Side-chain recognition between a nanobody and a VRR-NUC domain-containing protein

The bacterial target had this sequence: MTQEAFFHDWLVSHLQVRLARDYKEIKANIGEDRKHEFNKHYPDLILANQGMVLAIMEVETEESTTAEQAGRWKELAGLGAKLILMVPNHTRPKVMDLVLQAGLAGKVGVGSYEITIKM

The starting binder, a 123-residue nanobody, had this sequence: QVQLQESGGGLVQAGGSLRLSCAASGQTFSINYMGWFRQAPGKEREFVALIRWSDGRPYYADSVQGRFTISRDNAETTVYLQMNSLKPEDTAVYYCAALGKGNWFLGEEYFYWGQGTQVTVSS

Computed backbone of the complex, before any changes:
């Protein structure tokens, strides 16, 4: 059960480094340590330039791509910054369905990730 | 590139019906979703309905569920919106929208847009 939380937090940390090429100011909320607030919420990543928040990002796992989690996406999408969902690549059809069922068409971006292990 | 042309808007009494059409042209084989958004005066553009092109699965905003029906003509790359039981709150400019294959972002900047057609519902 905690393996998903560890993987999620590792991904958030990794993305913070990876996205530094595109955003000069990135704040990450990892674990239950609520360091960086955006409009009374704690998105996984807050992506900014020159003190202006350009986007917020939520990292999902296969287990968290659920209708219940889409309720959180609705809350985050209403905060005034662009919401980007970062999801496992194979879950994109399910995530698109959840986003559309939540009425979030036109309001969210969907990025994806995958882990490849070559032997 | 995809170009979208709406038609069918107009003035109708509350409780009435209208049918909107939108025809796509250009690189239409690249379309993944097609449908409708609307914008009332002083409000942000909002989602109304989309149809997934691969299998025809529809999606609706809560505010129109049960009253509006989206459908398609696959051969002509045309989408229709049957609007029944219209209310004054449905008054808006209705925009046809399309999203291309390989595009997994749903922000407004990733859609192709038509010019819009006015729907006015009088009480």
């Amino acid at each position: 059960m905690t393996q998903e939380a560890f993987f999620h937090d590792w991904l958030v940390s990794h993305l913070q480094v990876r996205l530094a090429r595109d955003y000069k100011e990135i704040k990450a909320n990892i674990g239950e340590d609520r360091k960086h607030e955006f409009n009374k919420h704690y998105p996984d990543l807050i992506l900014a330039n020159q003190g202006m928040v350009l986007a917020i990002m939520e990292v999902e796992t296969e287990e968290s791509t659920t209708a219940e989690q889409a309720g959180r996406w609705k809350e985050l999408a209403g905060l005034g910054a662009k919401l980007i969902l970062m999801v496992p690549n194979h879950t994109r059809p399910k995530v698109m369905d959840l986003v559309l069922q939540a009425g979030l068409a036109g309001k969210v971006g969907v990025g994806s990730y995958e882990i490849t292990i070559k032997m | 590139q995809v170009q979208l042309q709406e038609s069918g808007g107009g003035l109708v009494q509350a409780g009435g019906s209208l049918r909107l059409s939108c025809a796509a042209s250009g690189q239409t084989f690249s379309i993944n979703y097609m449908g409708w958004f609307r914008q009332a005066p002083g409000k942000e553009r909002e989602f109304v309905a989309l149809i997934r092109w691969s299998d025809g699965r529809p999606y609706y905003a809560d505010s129109v569920q049960g009253r509006f029906t989206i459908s398609r003509d696959n051969a002509e790359t045309t989408v229709y919106l049957q609007m029944n039981s219209l209310k004054p709150e449905d008054t808006a400019v209705y925009y046809c929208a399309a999203l291309g294959k390989g595009n997994w972002f749903l922000g407004e900047e990733y859609f192709y847009w038509g010019q819009g057609t006015q729907v006015t519902v009088s009480s």

Residues are numbered sequentially along each chain, rather than by an antibody scheme. All structures and outcomes were computed, and none was measured in an assay.

The site comprised a target helix bearing Arg92, Met96, Asp97 and Leu100, the following loop from Gly103 to Val108, and strand residues Lys82, Gly109 and Val110. The binder's CDR1 and CDR2 met the helix, its framework Phe37 and Phe47 covered the loop, and its CDR3 ran along the loop and strand. The starting design served as the first lead.

Tyr33Leu/Phe105Asp rendered the binder far less potent in prediction. In the current lead, Tyr33 of CDR1 lay against target Met96 and Leu100, and Phe105 of CDR3 against target Val110 and Gly111. The mutant could not be placed reliably. Leucine may have covered the helix less well than a ring, but the two effects could not be separated.

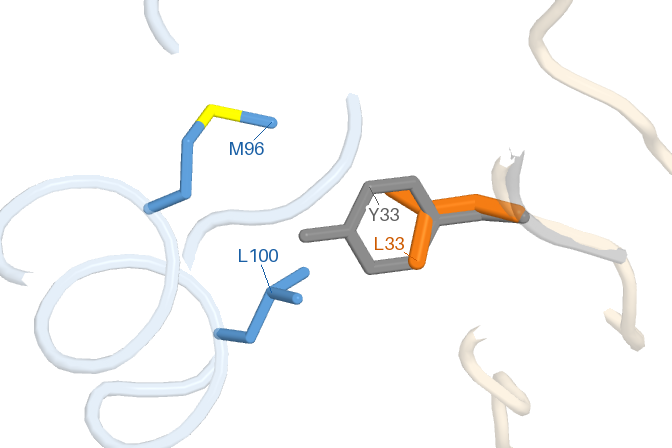
Tyr33Leu overlaid on the earlier pose near target Met96 and Leu100, with the old side chain gray, the new one orange and target residues blue. Throughout, dashed lines are the polar contacts of just the one model drawn; only those that persist from model to model count as bonds in the text.

Against the target, Tyr33Thr/Tyr59Asn made for a much worse predicted binder. Tyr59 of CDR2 had hydrogen-bonded to target Asp97 while resting against that residue, Leu100 and Gln101. No dependable pose emerged, plausibly because both rings flanking target Leu100 had given way to small polar groups.

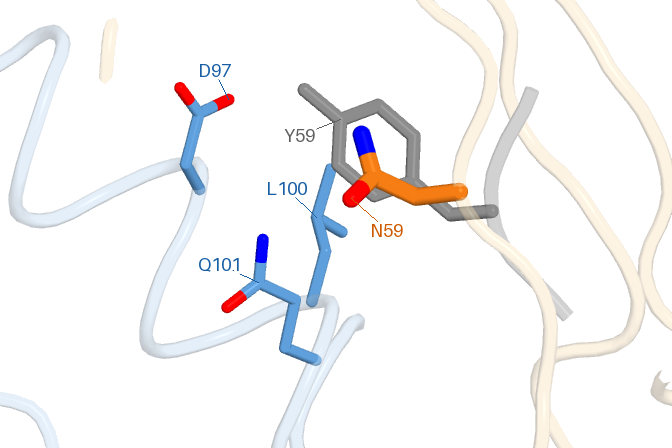
Tyr59Asn with target Asp97, Leu100 and Gln101.

For Gly107Ser, in CDR3, predicted affinity showed no real departure from the current lead. Glycine had made a backbone hydrogen bond with target Val108, whereas serine only grazed target Lys82, Val108 and Gly109. The edit was not kept.

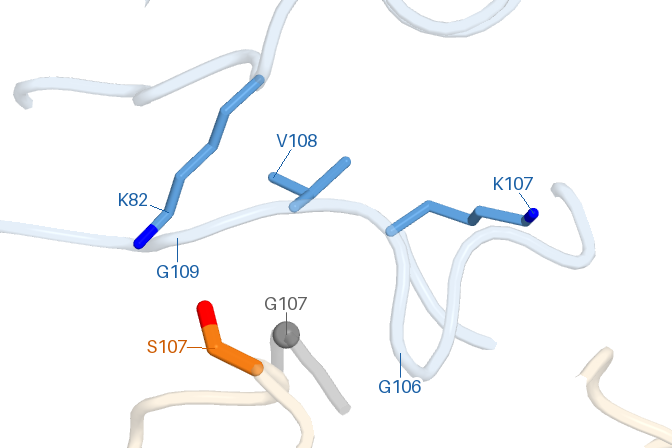
Gly107Ser with target Lys82 and Gly106 through Gly109.

Following Trp104Ile/Leu106Tyr, both in CDR3, the modelled complex was less stable. Trp104 had lain against target Arg92 and Gly111, but isoleucine found no lasting partner. Leu106 had nestled among target Met96, Val99 and Leu100, with backbone hydrogen bonds to target Gly106 and Val108. Tyrosine instead met target Leu19 and Tyr23 and hydrogen-bonded to Asp22. This shifted pose suggested that the ring did not fit where leucine had.

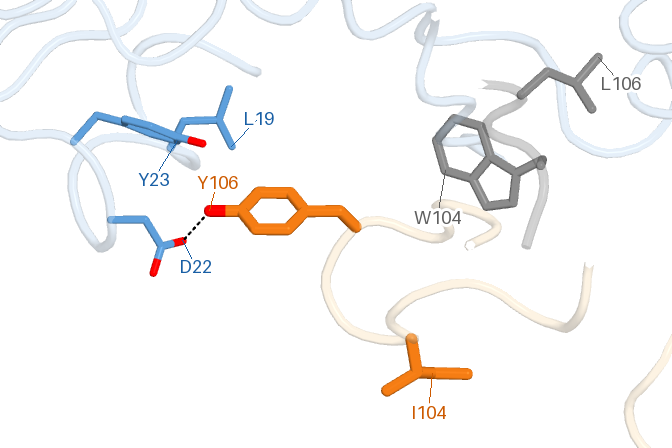
Leu106Tyr and Trp104Ile with target Leu19, Asp22 and Tyr23, the old binder overlaid on the new pose.

With Trp104Tyr/Phe105Asp, predicted affinity increased, and this mutant became the current lead. Tyr104 kept the contact with target Arg92 and exchanged Gly111 for Pro93 and Met96 on the helix. Asp105 lay against target Gly109 and Val110 and hydrogen-bonded to the Val110 backbone, which a phenyl ring cannot do. Either edit could have supplied the gain. Since Phe105Asp also appeared in the first mutant, that loss probably reflected Tyr33Leu or a need for Tyr104 beside the aspartate.

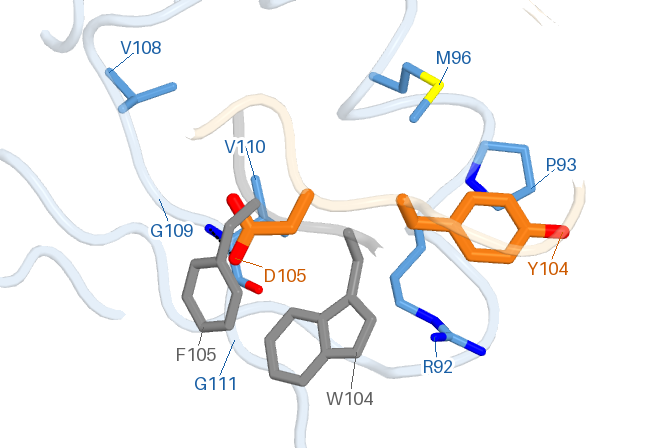
Trp104Tyr and Phe105Asp with target Arg92, Pro93, Met96 and Val108 through Gly111.

Tyr59His/Tyr104Phe left the nanobody a far weaker binder in the calculation. No reliable pose was found. Histidine may have been too short to reproduce the bond from Tyr59 to target Asp97. Phenylalanine retained a ring for target Arg92, Pro93 and Met96, and the cost of its missing hydroxyl, if any, was unresolved.

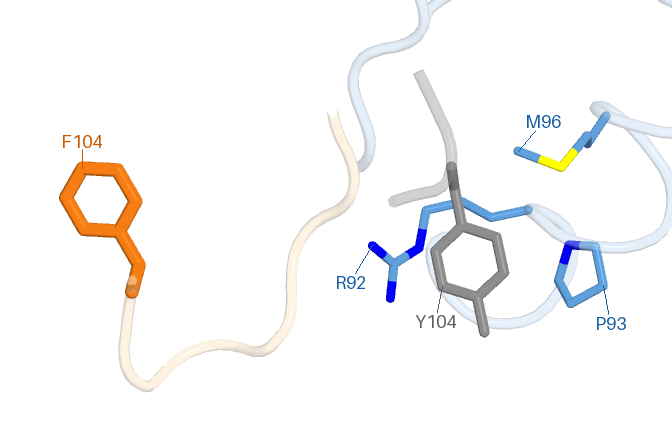
Tyr104Phe overlaid on the earlier pose near target Arg92, Pro93 and Met96.

Tyr104Met/Asp105Ser rendered the binder much less potent by prediction. The edits removed the flat ring lying on the target helix and the carboxylate beside the Val110 backbone. A flexible chain and a short hydroxyl apparently could not replace them together, and the mutant's placement was uncertain.

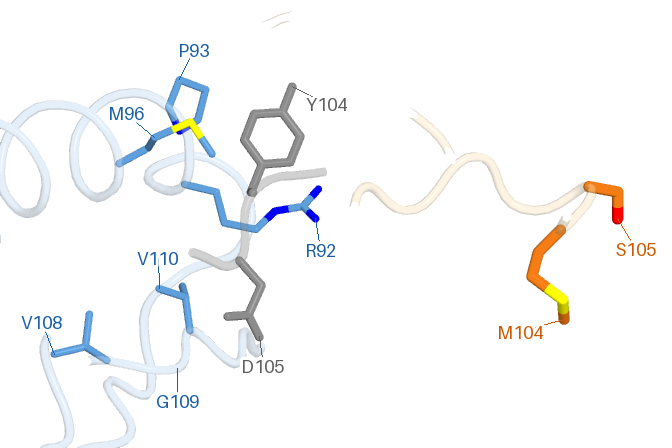
Asp105Ser and Tyr104Met overlaid on the earlier pose near target Arg92, Pro93, Met96 and Val108 through Val110.

Against the target, Tyr59Phe made for a far worse computed binder. Deleting a single hydroxyl left no trustworthy pose, although the ring remained available to target Leu100 and Gln101. This pointed to the hydrogen bond with target Asp97 as a key interaction. Its loss could also account for the asparagine and histidine mutants, whose shorter side chains would struggle to reach it.

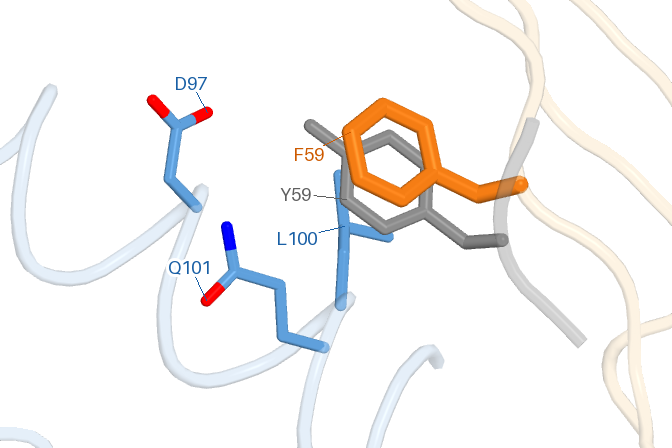
Tyr59Phe with target Asp97, Leu100 and Gln101.

For Gly107Ser, now made alongside Tyr104 and Asp105, predicted affinity improved on the current lead, and the edit was carried forward. Serine preserved glycine's backbone bond with target Val108 and added a hydrogen bond to target Lys82. The same edit had been neutral earlier, so the altered neighbours may have positioned the loop to let its hydroxyl reach the lysine.

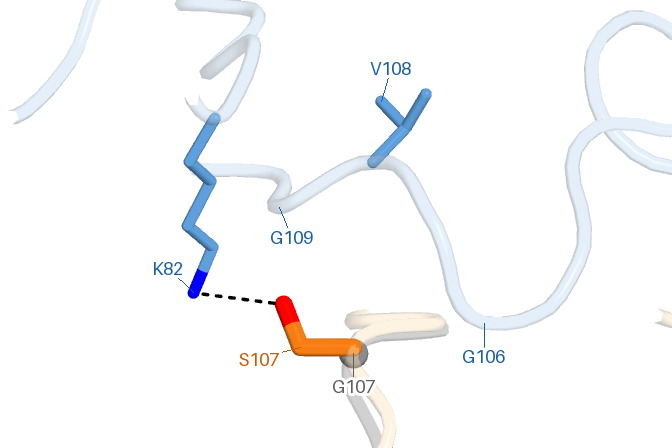
Gly107Ser with target Lys82, Gly106, Val108 and Gly109.

Following Arg57Lys/Gly100Leu, the complex was predicted to be more stable, and both edits entered the lead. Lys57 in CDR2 maintained arginine's salt bridge with target Asp97. Position 100 in CDR3 had no persistent target contact before or after. Binder Glu108 recovered a backbone bond with target Gly106 that the starting design had possessed. Leucine might have restrained the loop, but the contacts did not show which edit helped.

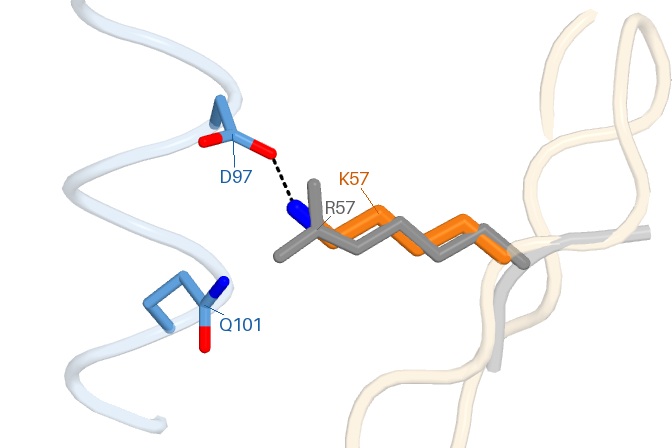
Arg57Lys with target Asp97 and Gln101.

With Pro58Thr/Glu108Ala, computed affinity roughly matched that of the current lead, which was retained. Position 58 in CDR2 stayed clear of the target. Ala108 in CDR3 lost glutamate's packing against target Gly106 but kept the backbone bond, which needs no particular side chain.

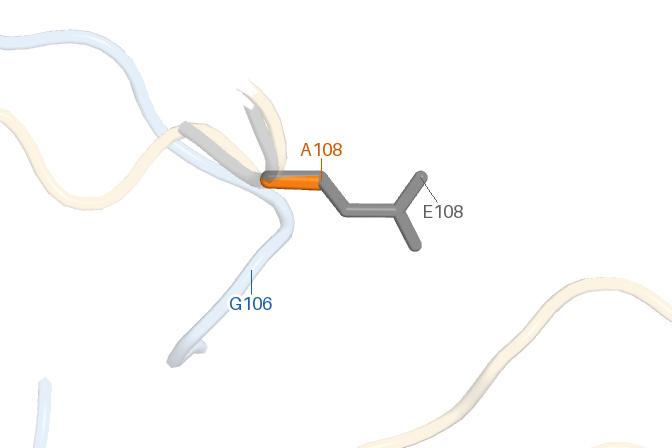
Glu108Ala with target Gly106.

Tyr104Ser/Asp105Phe left the nanobody a much weaker predicted binder. Ser104 touched and hydrogen-bonded to target Arg92 but abandoned Pro93 and Met96. Phe105 spread over target Gly109 through Gly111 without the bond to the Val110 backbone. The bonds from binder Ser107 to target Lys82 and from binder Glu108 to target Gly106 also disappeared, suggesting a disturbance along CDR3.

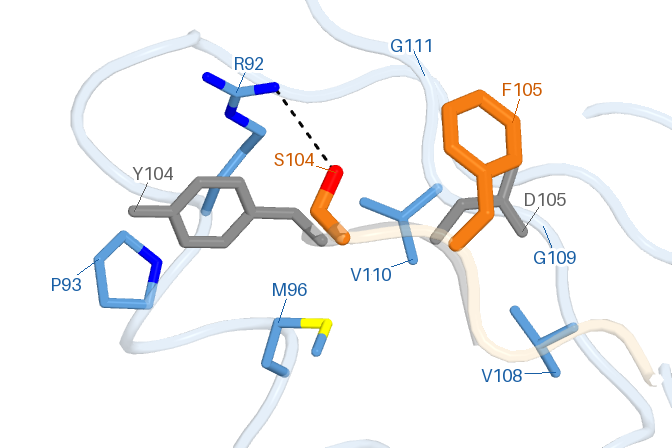
Tyr104Ser and Asp105Phe with target Arg92, Pro93, Met96 and Val108 through Gly111.

Glu108Ala alone rendered the binder neither more nor less potent in the model, and was not adopted. Here alanine kept both the packing and the backbone bond with target Gly106, so the carboxylate appeared dispensable.

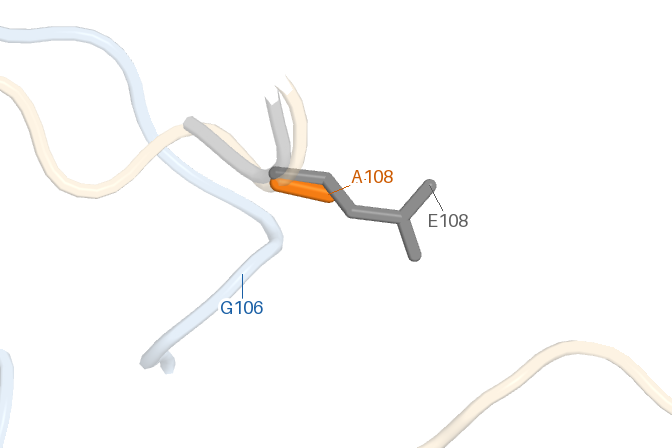
Glu108Ala beside target Gly106.

Against the target, Pro58Thr alone made for an essentially unchanged predicted binder, and the lead stood. Although flanked by two binder residues that engaged target Asp97, neither proline nor threonine made steady contact itself.

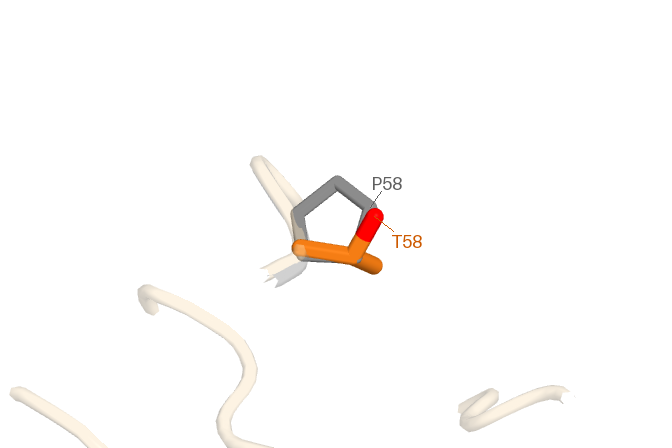
Pro58Thr, with no target residue near enough to be drawn.

For Ser107Trp, predicted affinity declined from the current lead. Tryptophan spread across target Lys82 and Gly106 through Gly109, but lost serine's hydrogen bonds to Lys82 and Val108. The backbone bonds from binder Leu106 to target Val108 and from binder Glu108 to target Gly106 also vanished, as did binder Phe37's contact with Gly106. The bulky ring probably pried the backbones apart.

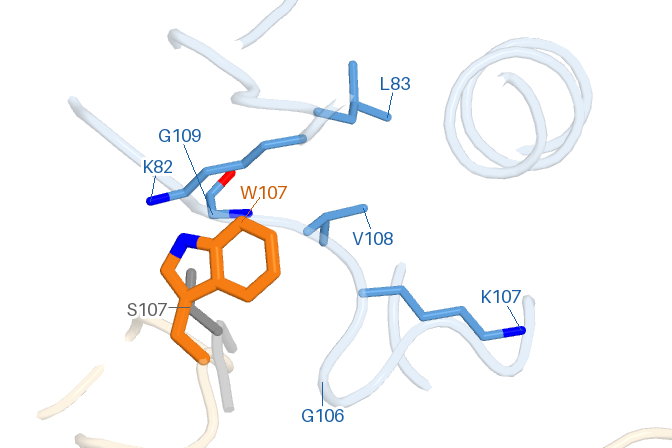
Ser107Trp with target Lys82, Leu83 and Gly106 through Gly109.

The best design carried Arg57Lys/Gly100Leu/Trp104Tyr/Phe105Asp/Gly107Ser. It had a confidently modelled interface and was predicted to bind far better than the start. Its sequence was: QVQLQESGGGLVQAGGSLRLSCAASGQTFSINYMGWFRQAPGKEREFVALIRWSDGKPYYADSVQGRFTISRDNAETTVYLQMNSLKPEDTAVYYCAALLKGNYDLSEEYFYWGQGTQVTVSS

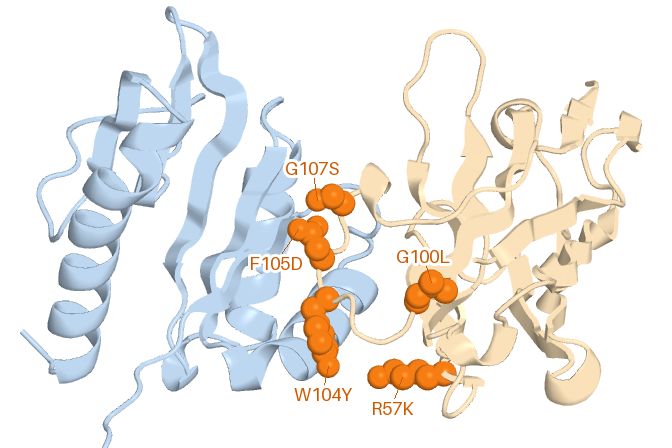
The final complex, with the target pale blue, the binder pale orange and the side chains that differ from the start as orange spheres.

On the target helix, the predictions favored a binder with Tyr59 bonded to Asp97, supported by positive charges at binder positions 52 and 57. They also favored Tyr33 over target Met96 and Leu100, Leu106 among Met96, Val99 and Leu100, and Tyr104 against Arg92, Pro93 and Met96, although the evidence for these three came only from paired edits.

Along the target loop and strand, they favored close backbone pairing by binder residues 106 to 108, with Asp105 bonding to target Val110 and a small serine at 107 reaching target Lys82. Binder Phe37 and Phe47 on the loop, and salt bridges from binder Glu109 to Lys82 and Asp62 to Lys74, completed the interface but were never varied. Binder positions 58 and 108 tolerated the replacements tried. The changes to avoid were removing the Tyr59 hydroxyl, adding bulk at 107 and, less certainly, giving up the rings at 33 and 104 or enlarging Leu106.